# An antibody Fv against ribosome hibernation promoting factor

The starting design is an antibody Fv modelled against ribosome hibernation promoting factor from a Myxococcales bacterium. All structures and binding effects described here are computed, and none is measured in a laboratory.

Target: MRIDFTFRHMDSTPALREHATAKIEHLEHYFDRVQEVHVVFHKEKREHVTEVTVHSPGEVFKASARTDDMYTSVDTVIHKLERHLAKRKDLVKVEPHKSHGGFNG

Starting design: VH: QVQLKESGPGILQPSQTLSLTCSFSGFSPSTSSVSVSWIRQPSGKGLEWLAHIGLVDRKVYNPSLKSRLKISKDTSNNQVFLKITSVDTADTATYYCVQKKGKYWGQGTSVTVSS VL: DIVLTQSPGSLAVSLGQRATISCRASESLGKIIGNFLHWYQQKPGQPPKLLIYRASDRISGIPDRFSGSGSRTDFTLTINPVEADDVATYYCQQFLSYPLTFGAGTKLEIK

Here is the predicted structure of the unmutated complex.
């Protein structure tokens, strides 16, 4: 898995990259076949926008958040990703015939 | 296939610096994203996590040993390094490098700190 | 630090019977995404081998007689039926927060 950062209309901040990296790394145990995670930060006036794109074979997940604080925007986007991953696990549970021999690895 | 192999000095004396190398192979060309942990096990005892080097070279240390630990990597040679300064007999253990969240372990390298 | 308490420290089980190993965490390992706990098997002279990840997910190639259950603070590894190849020490490990920590281990023997 790779992680890439893009800063639009703002300077690169090592602290912000570290914060986002730590959050994404924490979830890596739940990434089955993720190939790449792309994080975009941009600032529009007083709005701080974080966009995350997660590439997997046959699936692209996108989420964004717009707040008055970029760290809050990161945390909000990561929460959306967590809910998406949890929803996939619930979908597997709803199909008991498919899951009788085990869960996804 | 994916393999990890530890190498180290075998035997060293108290106060020396322990240098460990984890060499890995069978991973994709994007090895810059490879995350590695170091874990040790004294003979007949449990497992102790030491350090981790992760995405974007994020480094995390066990706080009980933090002042003595240094982790680094060389992606061009597929290697991760751990140094432990000022060793004593309590550092005698088998040392493992571990990748992909615990799925891949090296065979371990035995380190003895003798007086 | 999150402390993991395994019980029993050792157990002896007859072939074909059920073995049950407990791991209790000093704080919840449960989040909306799942439980942050792994189970390992270690045979003498070998590195640990990952059996169960995320509390209940069996690693590919692990026999279905190994199962993990529990949530939050209380976790169980079940081996049913026990076979001779299962003689080993079993460890739980949390991966919720640094430092990563392990249980003290449970030694399984055949009686």
């Amino acid at each position: 898995m790779r992680i890439d950062f893009t800063f639009r209309h703002m300077d690169s901040t090592p602290a912000l990259r570290e914060h986002a990296t730590a959050k994404i790394e924490h979830l890596e145990h739940y990434f089955d076949r993720v190939q790449e995670v792309h994080v975009v930060f941009h600032k529009e006036k007083r709005e701080h926008v974080t966009e995350v794109t997660v590439h997997s074979p046959g699936e692209v997940f996108k989420a964004s958040a717009r707040t008055d604080d970029m760290y809050t925007s990161v945390d909000t986007v990561i929460h959306k990703l967590e809910r998406h991953l949890a929803k996939r696990k619930d979908l597997v549970k709803v199909e008991p015939h498919k899951s009788h021999g085990g869960f996804n690895g | 296939q994916v393999q990890l192999k530890e190498s180290g000095p075998g035997i060293l004396q108290p106060s020396q610096t322990l240098s460990l190398t984890c060499s890995f192979s069978g991973f994709s060309p994007s090895t810059s994203s490879v995350s590695v942990s170091w874990i040790r096990q004294p003979s007949g005892k449990g497992l102790e996590w030491l350090a981790h080097i992760g995405l974007v070279d994020r480094k995390v240390y066990n706080p009980s040993l933090k002042s003595r630990l240094k982790i680094s990597k060389d992606t061009s040679n597929n290697q991760v390094f751990l140094k432990i300064t000022s060793v004593d007999t309590a550092d005698t253990a088998t040392y493992y490098c571990v990748q992909k969240k615990g799925k891949y372990w090296g065979q371990g390298t035995s380190v003895t700190v003798s007086s | 630090d999150i402390v993991l308490t395994q019980s029993p420290g050792s157990l002896a089980v007859s072939l074909g019977q059920r073995a049950t190993i407990s791991c209790r965490a000093s704080e919840s390992l449960g989040k909306i995404i799942g439980n942050f706990l792994h189970w390992y098997q270690q045979k003498p002279g070998q590195p640990p081998k990952l059996l169960i990840y995320r509390a209940s997910d069996r690693i590919s190639g692990i026999p279905d007689r190994f199962s993990g259950s529990g949530s939050r603070t209380d976790f169980t590894l079940t081996i049913n039926p026990v076979e001779a190849d299962d003689v080993a020490t079993y460890y739980c490990q949390q991966f919720l927060s640094y430092p990563l920590t392990f249980g003290a281990g449970t030694k399984l023997e055949i009686k």

Numbering runs sequentially along each chain. Antibody residues are marked heavy or light; unmarked residues belong to the target.

The Fv lies along the helix spanning E18 to Y30. In CDR-H2, heavy R58 forms salt bridges with E18 and E25, while heavy H52 and the backbone of heavy L55 hydrogen-bond to E25. Heavy K101 rests against E28 and H29, and the light chain gathers around H26, H29 and Y30. Each trial mutates the reference, the best design so far.

## Heavy R58→H + light I33→M + light R58→N

What happens when heavy R58, paired with E18 and E25, and light I33, resting on Y30 and L85, change along with noncontacting light R58?

The modelled interface deteriorates, and no reliable pose emerges. Histidine is short and mostly neutral, so lost salt bridges are a plausible cause.

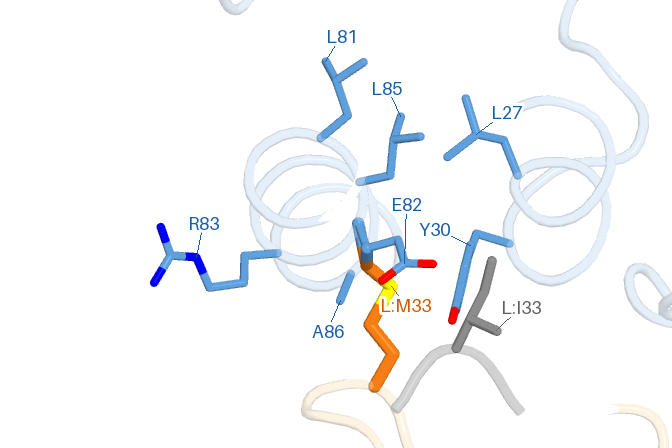
Light I33→M near Y30 and L85, with the old side chain gray, the new one orange and target residues blue. These views use one predicted model apiece and draw its polar contacts as dashes; the text goes by what most predictions agree on, which may be fewer bonds.

## Heavy S33→R + light S56→A

Heavy S33 grazes M1 and R2, and light S56 has no steady contact. How do arginine and alanine fare?

They make the modelled interface deteriorate, leaving the placement uncertain. Arginine might be repelled by R2.

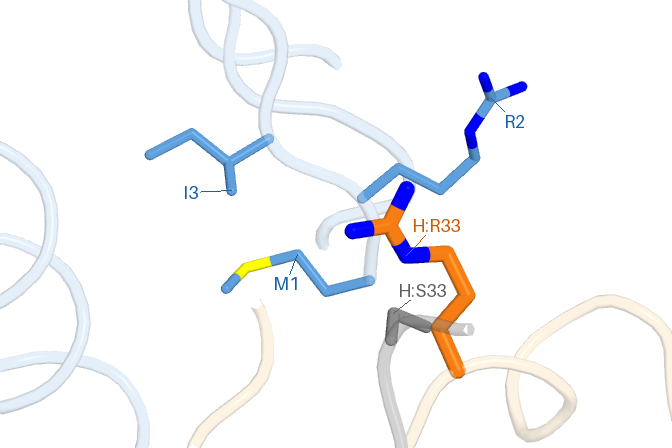
Heavy S33→R, laid onto the earlier pose, near M1, R2 and I3.

## Heavy V56→T + light I32→L

What do similarly sized replacements do for heavy V56, which touches T21, and light I32, which skims E82, R83 and A86?

The modelled interface deteriorates, with no dependable pose. Threonine's hydroxyl may suit a nonpolar contact poorly, though the leucine could equally be responsible.

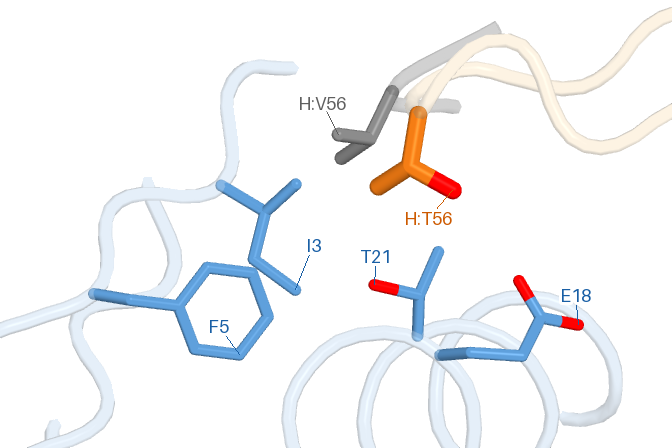
Heavy V56→T, laid onto the earlier pose, near I3 and T21.

## Heavy P29→L + heavy S35→K + light G30→S + light K31→E

Of these residues, only heavy S35 reaches the target, brushing E25 and E28. What follows from changing them together?

The modelled interface improves, and this becomes the reference. Heavy K35 forms a salt bridge with E28, and light E31 hydrogen-bonds to H26 despite the like charge of nearby E82. These new polar contacts probably contribute, since the other mutated residues stay clear of the target.

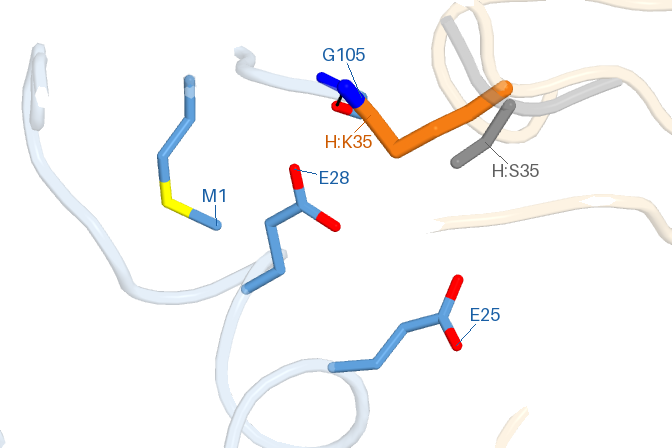
Heavy S35→K near E25 and E28.

## Heavy S32→N + heavy K100→E + heavy K103→A

Heavy K103 leans on F103, heavy K100 skims F103 and G105, and heavy S32 lacks a steady contact. What does replacing them do?

It improves the modelled interface, and the mutations are kept. The pose shifts, heavy A103 leaves the target, and heavy N32 and heavy E100 lightly touch M1 and H29 respectively. A new backbone hydrogen bond between heavy S33 and M1 may help.

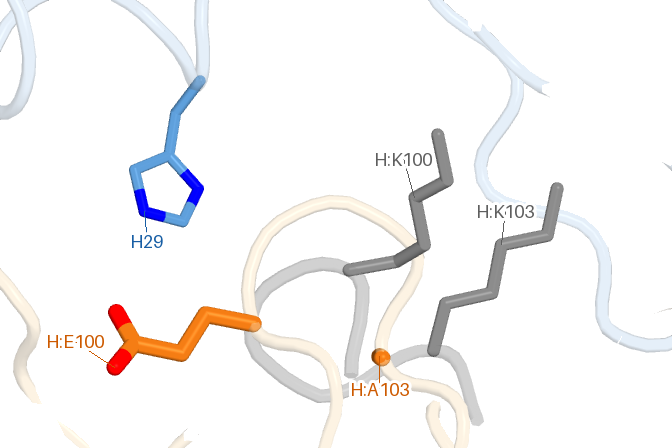
Heavy K100→E + heavy K103→A near H29, with the old binder laid onto the new pose.

## Heavy G54→S + heavy E100→R + light I32→P + light F95→I

Light F95 lies against H29, while heavy G54, heavy E100 and light I32 only brush E25, H29 and the helix around E82, respectively. How does this combination fare?

The modelled interface deteriorates sharply, and no pose is trustworthy. Losing the ring against H29 could matter, as could proline's constraint on CDR-L1.

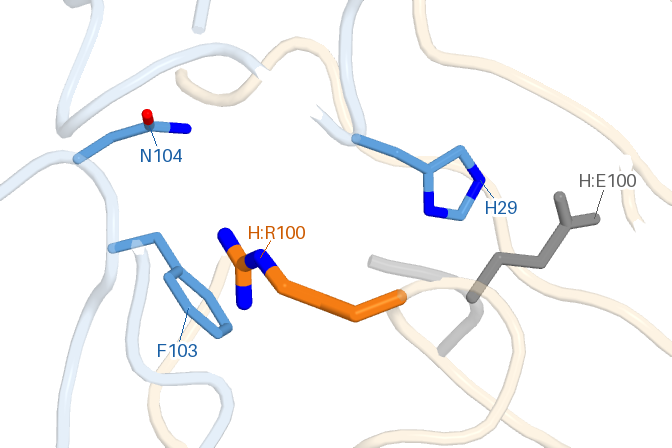
Heavy E100→R, laid onto the earlier pose, near H29 and F103.

## Heavy G26→D + light A55→G

Neither residue touches the target steadily. Does changing them matter?

The modelled interface improves, giving a new reference. Both remain out of contact, but the pose shifts: heavy N32 hydrogen-bonds to the M1 backbone and light L96 settles against H26. The effect appears indirect.

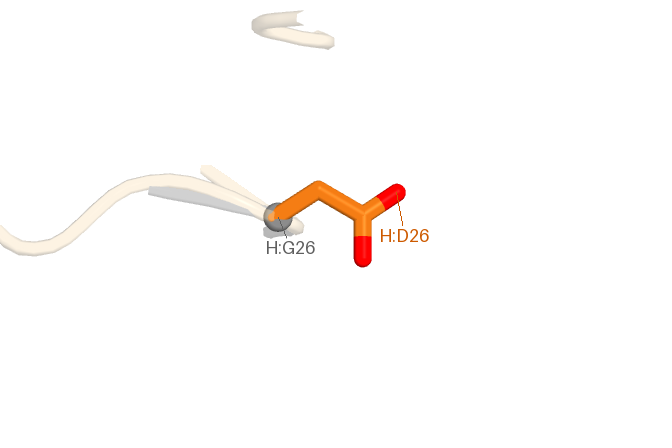
Heavy G26→D, with no target residue close enough to draw.

## Light I33→Y + light F95→Y

What do tyrosines do in place of light F95, against H29, and light I33, now nestled among Y30, E82 and A86 with a backbone hydrogen bond to K89?

A large deterioration of the modelled interface follows, without a credible pose. Both sites may favor their original nonpolar shapes.

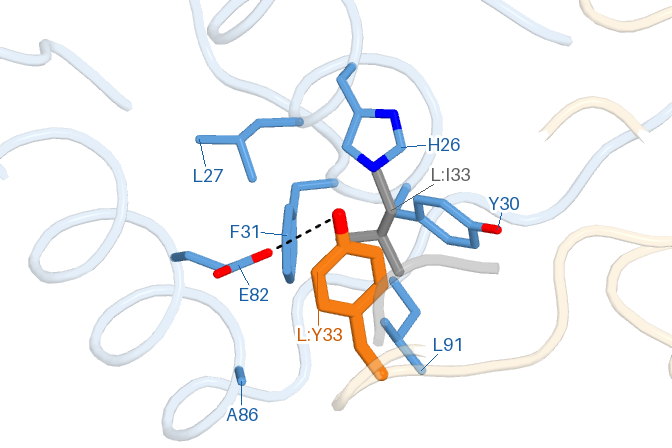
Light I33→Y near Y30, E82 and A86.

## Heavy L55→Y + light E31→A + light F95→L + light L96→I

Heavy L55 touches M1, I24 and E25, light E31 and light L96 hydrogen-bond to H26, and light F95 meets H29. What comes of replacing them all?

The modelled interface deteriorates badly, and the Fv finds no clear placement. Alanine cannot keep the side-chain bond to H26 and leucine has no ring for H29, but the causes cannot be separated.

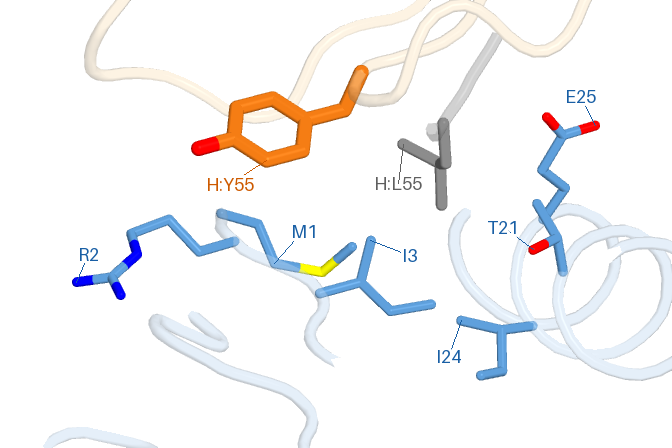
Heavy L55→Y, laid onto the earlier pose, near M1, I24 and E25.

## Heavy R58→Y + light G34→K

Heavy R58 stretches over T21 and A22 while bridging E18 and E25, and light G34 grazes Y30 and K89. What do tyrosine and lysine bring?

They bring a steep deterioration in the modelled interface and no reliable pose. Tyrosine cannot form the salt bridges, and lysine may crowd its site.

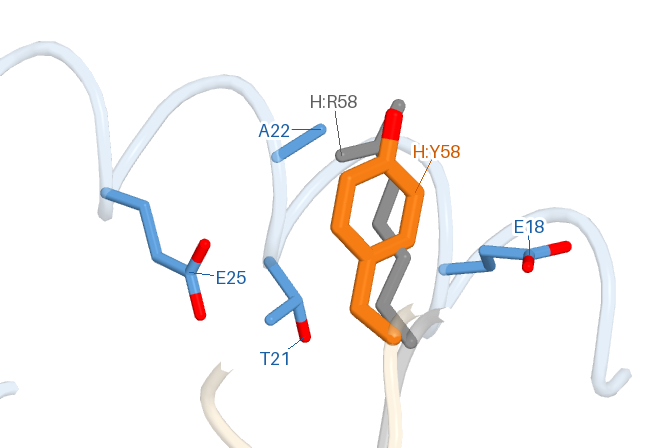
Heavy R58→Y near E18, T21, A22 and E25.

## Light G34→E + light R54→Q

What if light G34, beside Y30 and K89, changes together with light R54, which lies on Y30 and hydrogen-bonds to the H29 backbone?

The modelled interface deteriorates greatly. Light E34 gains a salt bridge with K89, but light Q54 loses arginine's hold, the pose shifts, and the hydrogen bonds to M1 disappear. The new bridge apparently cannot offset these losses.

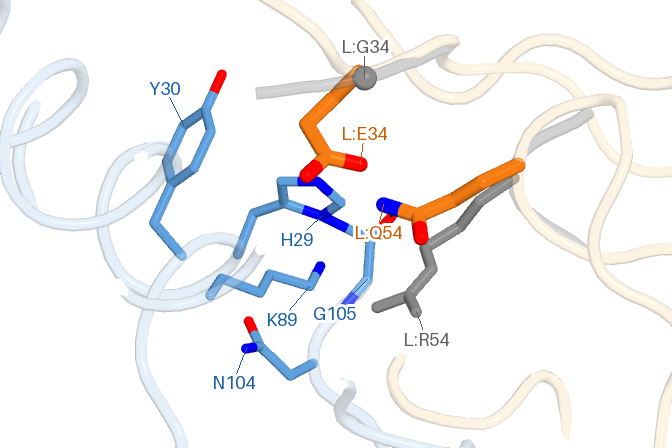
Light R54→Q + light G34→E near H29, Y30 and K89, with the old binder laid onto the new pose.

## Heavy K35→P + light E31→K

Heavy K35 now bonds with E25, E28 and H29, while light E31 holds H26 close to E82. How do proline and a charge reversal fare?

Together they make the modelled interface deteriorate severely. In a shifted pose, light K31 pairs with E82 but releases H26, and heavy P35 merely rests against E28. The lost polar network probably outweighs the new charge pair.

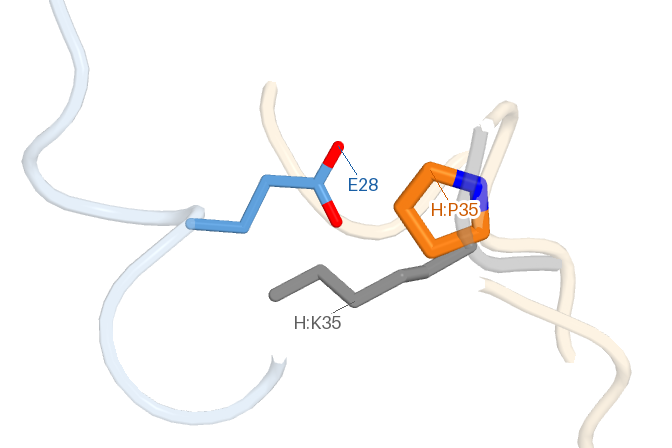
Heavy K35→P near E28, with the old binder laid onto the new pose.

## Light I59→A + light L96→V

Light L96 meets H26 through both packing and a backbone hydrogen bond, while light I59 makes no steady contact. What does shortening them do?

The modelled interface improves, and both mutations carry forward. Light V96 keeps the hydrogen bond but gives up the packing, and light A59 stays away. The contacts do not explain the gain.

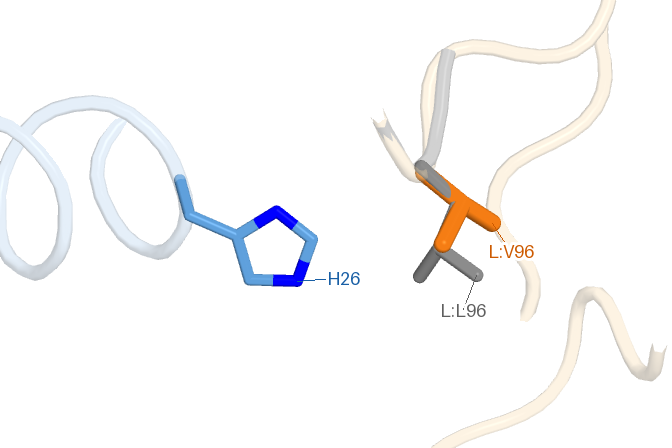
Light L96→V beside H26.

## Heavy Y104→F + light R54→N

What happens on mutating heavy Y104, which skims F103, and light R54, which holds H29 and Y30?

Here the modelled interface deteriorates. Heavy F104 brushes G105, and light N54 still touches Y30 but loses the H29 backbone bond, probably for lack of reach. Heavy K35 also lets go of H29.

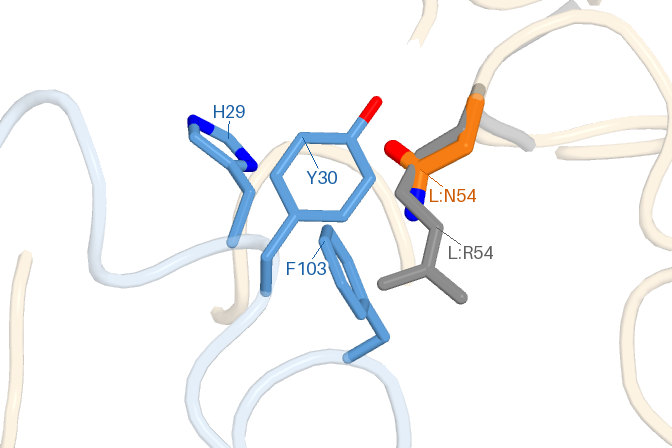
Light R54→N near H29 and Y30.

## Heavy H52→R + heavy R58→Y

Heavy H52 hydrogen-bonds to E25, and heavy R58 bridges E18 and E25. What does relocating the arginine do?

The modelled interface deteriorates markedly. The pose shifts, and although heavy R52 pairs with E25, heavy Y58 only grazes E18. The relocated charge seems no substitute for an arginine spanning both glutamates.

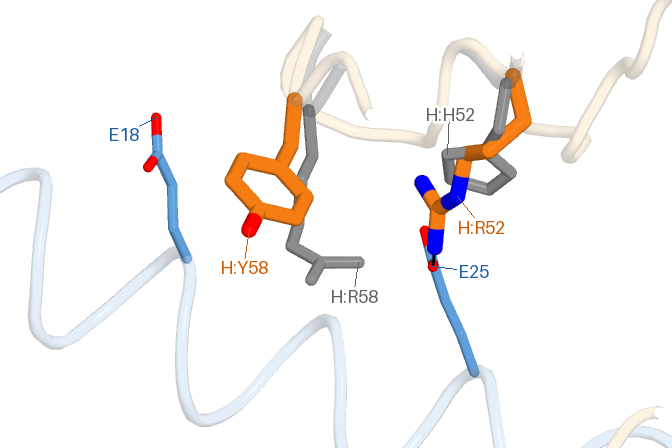
Heavy H52→R + heavy R58→Y near E18 and E25, with the old binder laid onto the new pose.

## Heavy S33→Q + light R54→K

Heavy S33 bonds backbone to backbone with M1, and light R54 engages H29 and Y30. How do glutamine and lysine compare?

The modelled interface is essentially unchanged, so the reference stays. Heavy Q33 keeps its bond and adds contact with R2. Light K54 preserves arginine's contacts, suggesting that a long, positive side chain is what counts there.

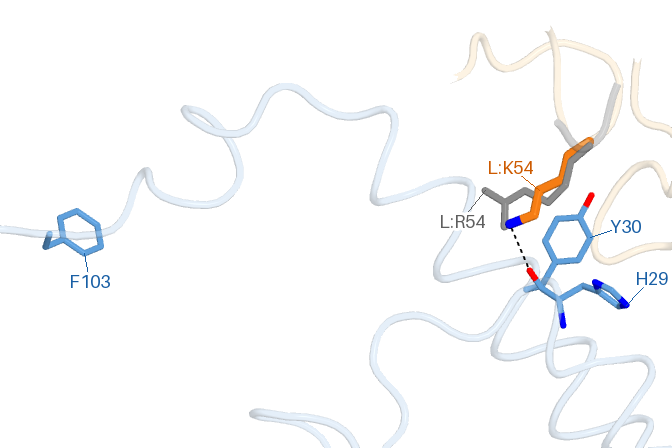
Light R54→K near H29 and Y30.

## Heavy T31→N + heavy K35→R + heavy L55→D + light Y98→F

Heavy K35 and heavy L55 both grip E25 and its neighbors, while heavy T31 skims M1 and R2, and light Y98 skims E25. What do these mutations yield?

The modelled interface deteriorates drastically, leaving no convincing pose. Aspartate puts a negative charge into a largely nonpolar contact beside E25, and arginine may not fit lysine's network.

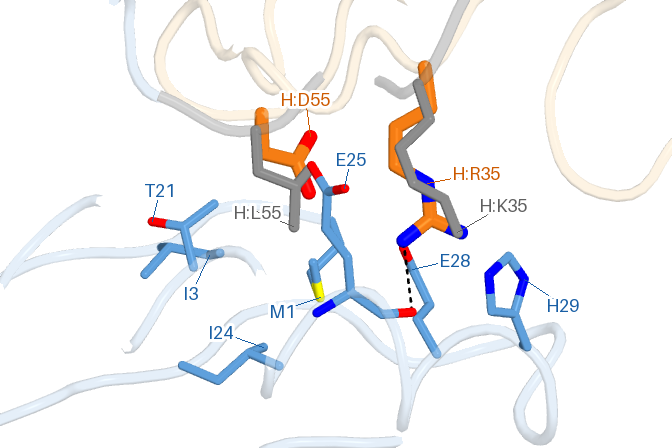
Heavy K35→R + heavy L55→D near I24, E25, E28 and H29.

## Heavy S33→Y + heavy R58→H + heavy Y104→H + light F36→H

Heavy S33 bonds to M1, heavy R58 pairs with E18 and E25, heavy Y104 brushes F103, and light F36 lies against H26, H29 and Y30. What results from changing them together?

The deterioration in the modelled interface is large, and the pose is unresolved. Removing the arginine again is a likely contributor, and histidine may be too polar to replace light F36.

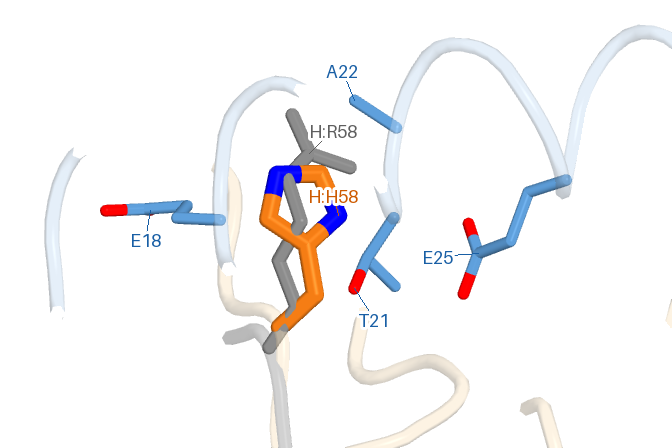
Heavy R58→H near E18 and E25.

## The final design

The best design is the reference established by light I59→A + light L96→V. Its modelled interface is confidently placed and greatly improved over the start.

Final design: VH: QVQLKESGPGILQPSQTLSLTCSFSDFSLSTNSVKVSWIRQPSGKGLEWLAHIGLVDRKVYNPSLKSRLKISKDTSNNQVFLKITSVDTADTATYYCVQEKGAYWGQGTSVTVSS VL: DIVLTQSPGSLAVSLGQRATISCRASESLSEIIGNFLHWYQQKPGQPPKLLIYRGSDRASGIPDRFSGSGSRTDFTLTINPVEADDVATYYCQQFVSYPLTFGAGTKLEIK

It also carries heavy G26→D + P29→L + S32→N + S35→K + K100→E + K103→A and light G30→S + K31→E + A55→G.

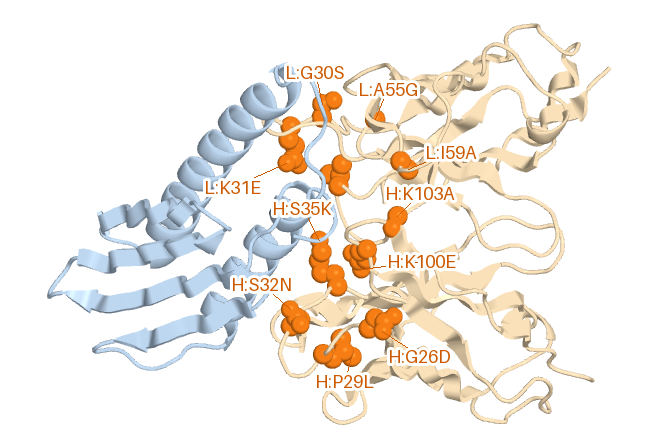
The final complex, target pale blue and binder pale orange, with side chains that differ from the start as orange spheres.

## What this target wants from a binder

Mutations always came in groups, so preferences at individual positions are inferences. The predictions favor positive side chains along the acidic helix face: arginine at heavy 58 for E18 and E25, and lysine at heavy 35 for E28. Heavy H52 adds a hydrogen bond to E25, heavy L55 and heavy V56 supply nonpolar packing, and heavy N32 and heavy S33 hold the M1 backbone.

Around H26, H29 and Y30, they favor phenylalanines at light 36 and 95, isoleucine at light 33, glutamate at light 31, and arginine or lysine at light 54.

They disfavor replacing heavy R58 or heavy K35, putting aspartate or tyrosine at heavy 55, adding a charged side chain at light 34, and trading established hydrogen bonds for an isolated salt bridge.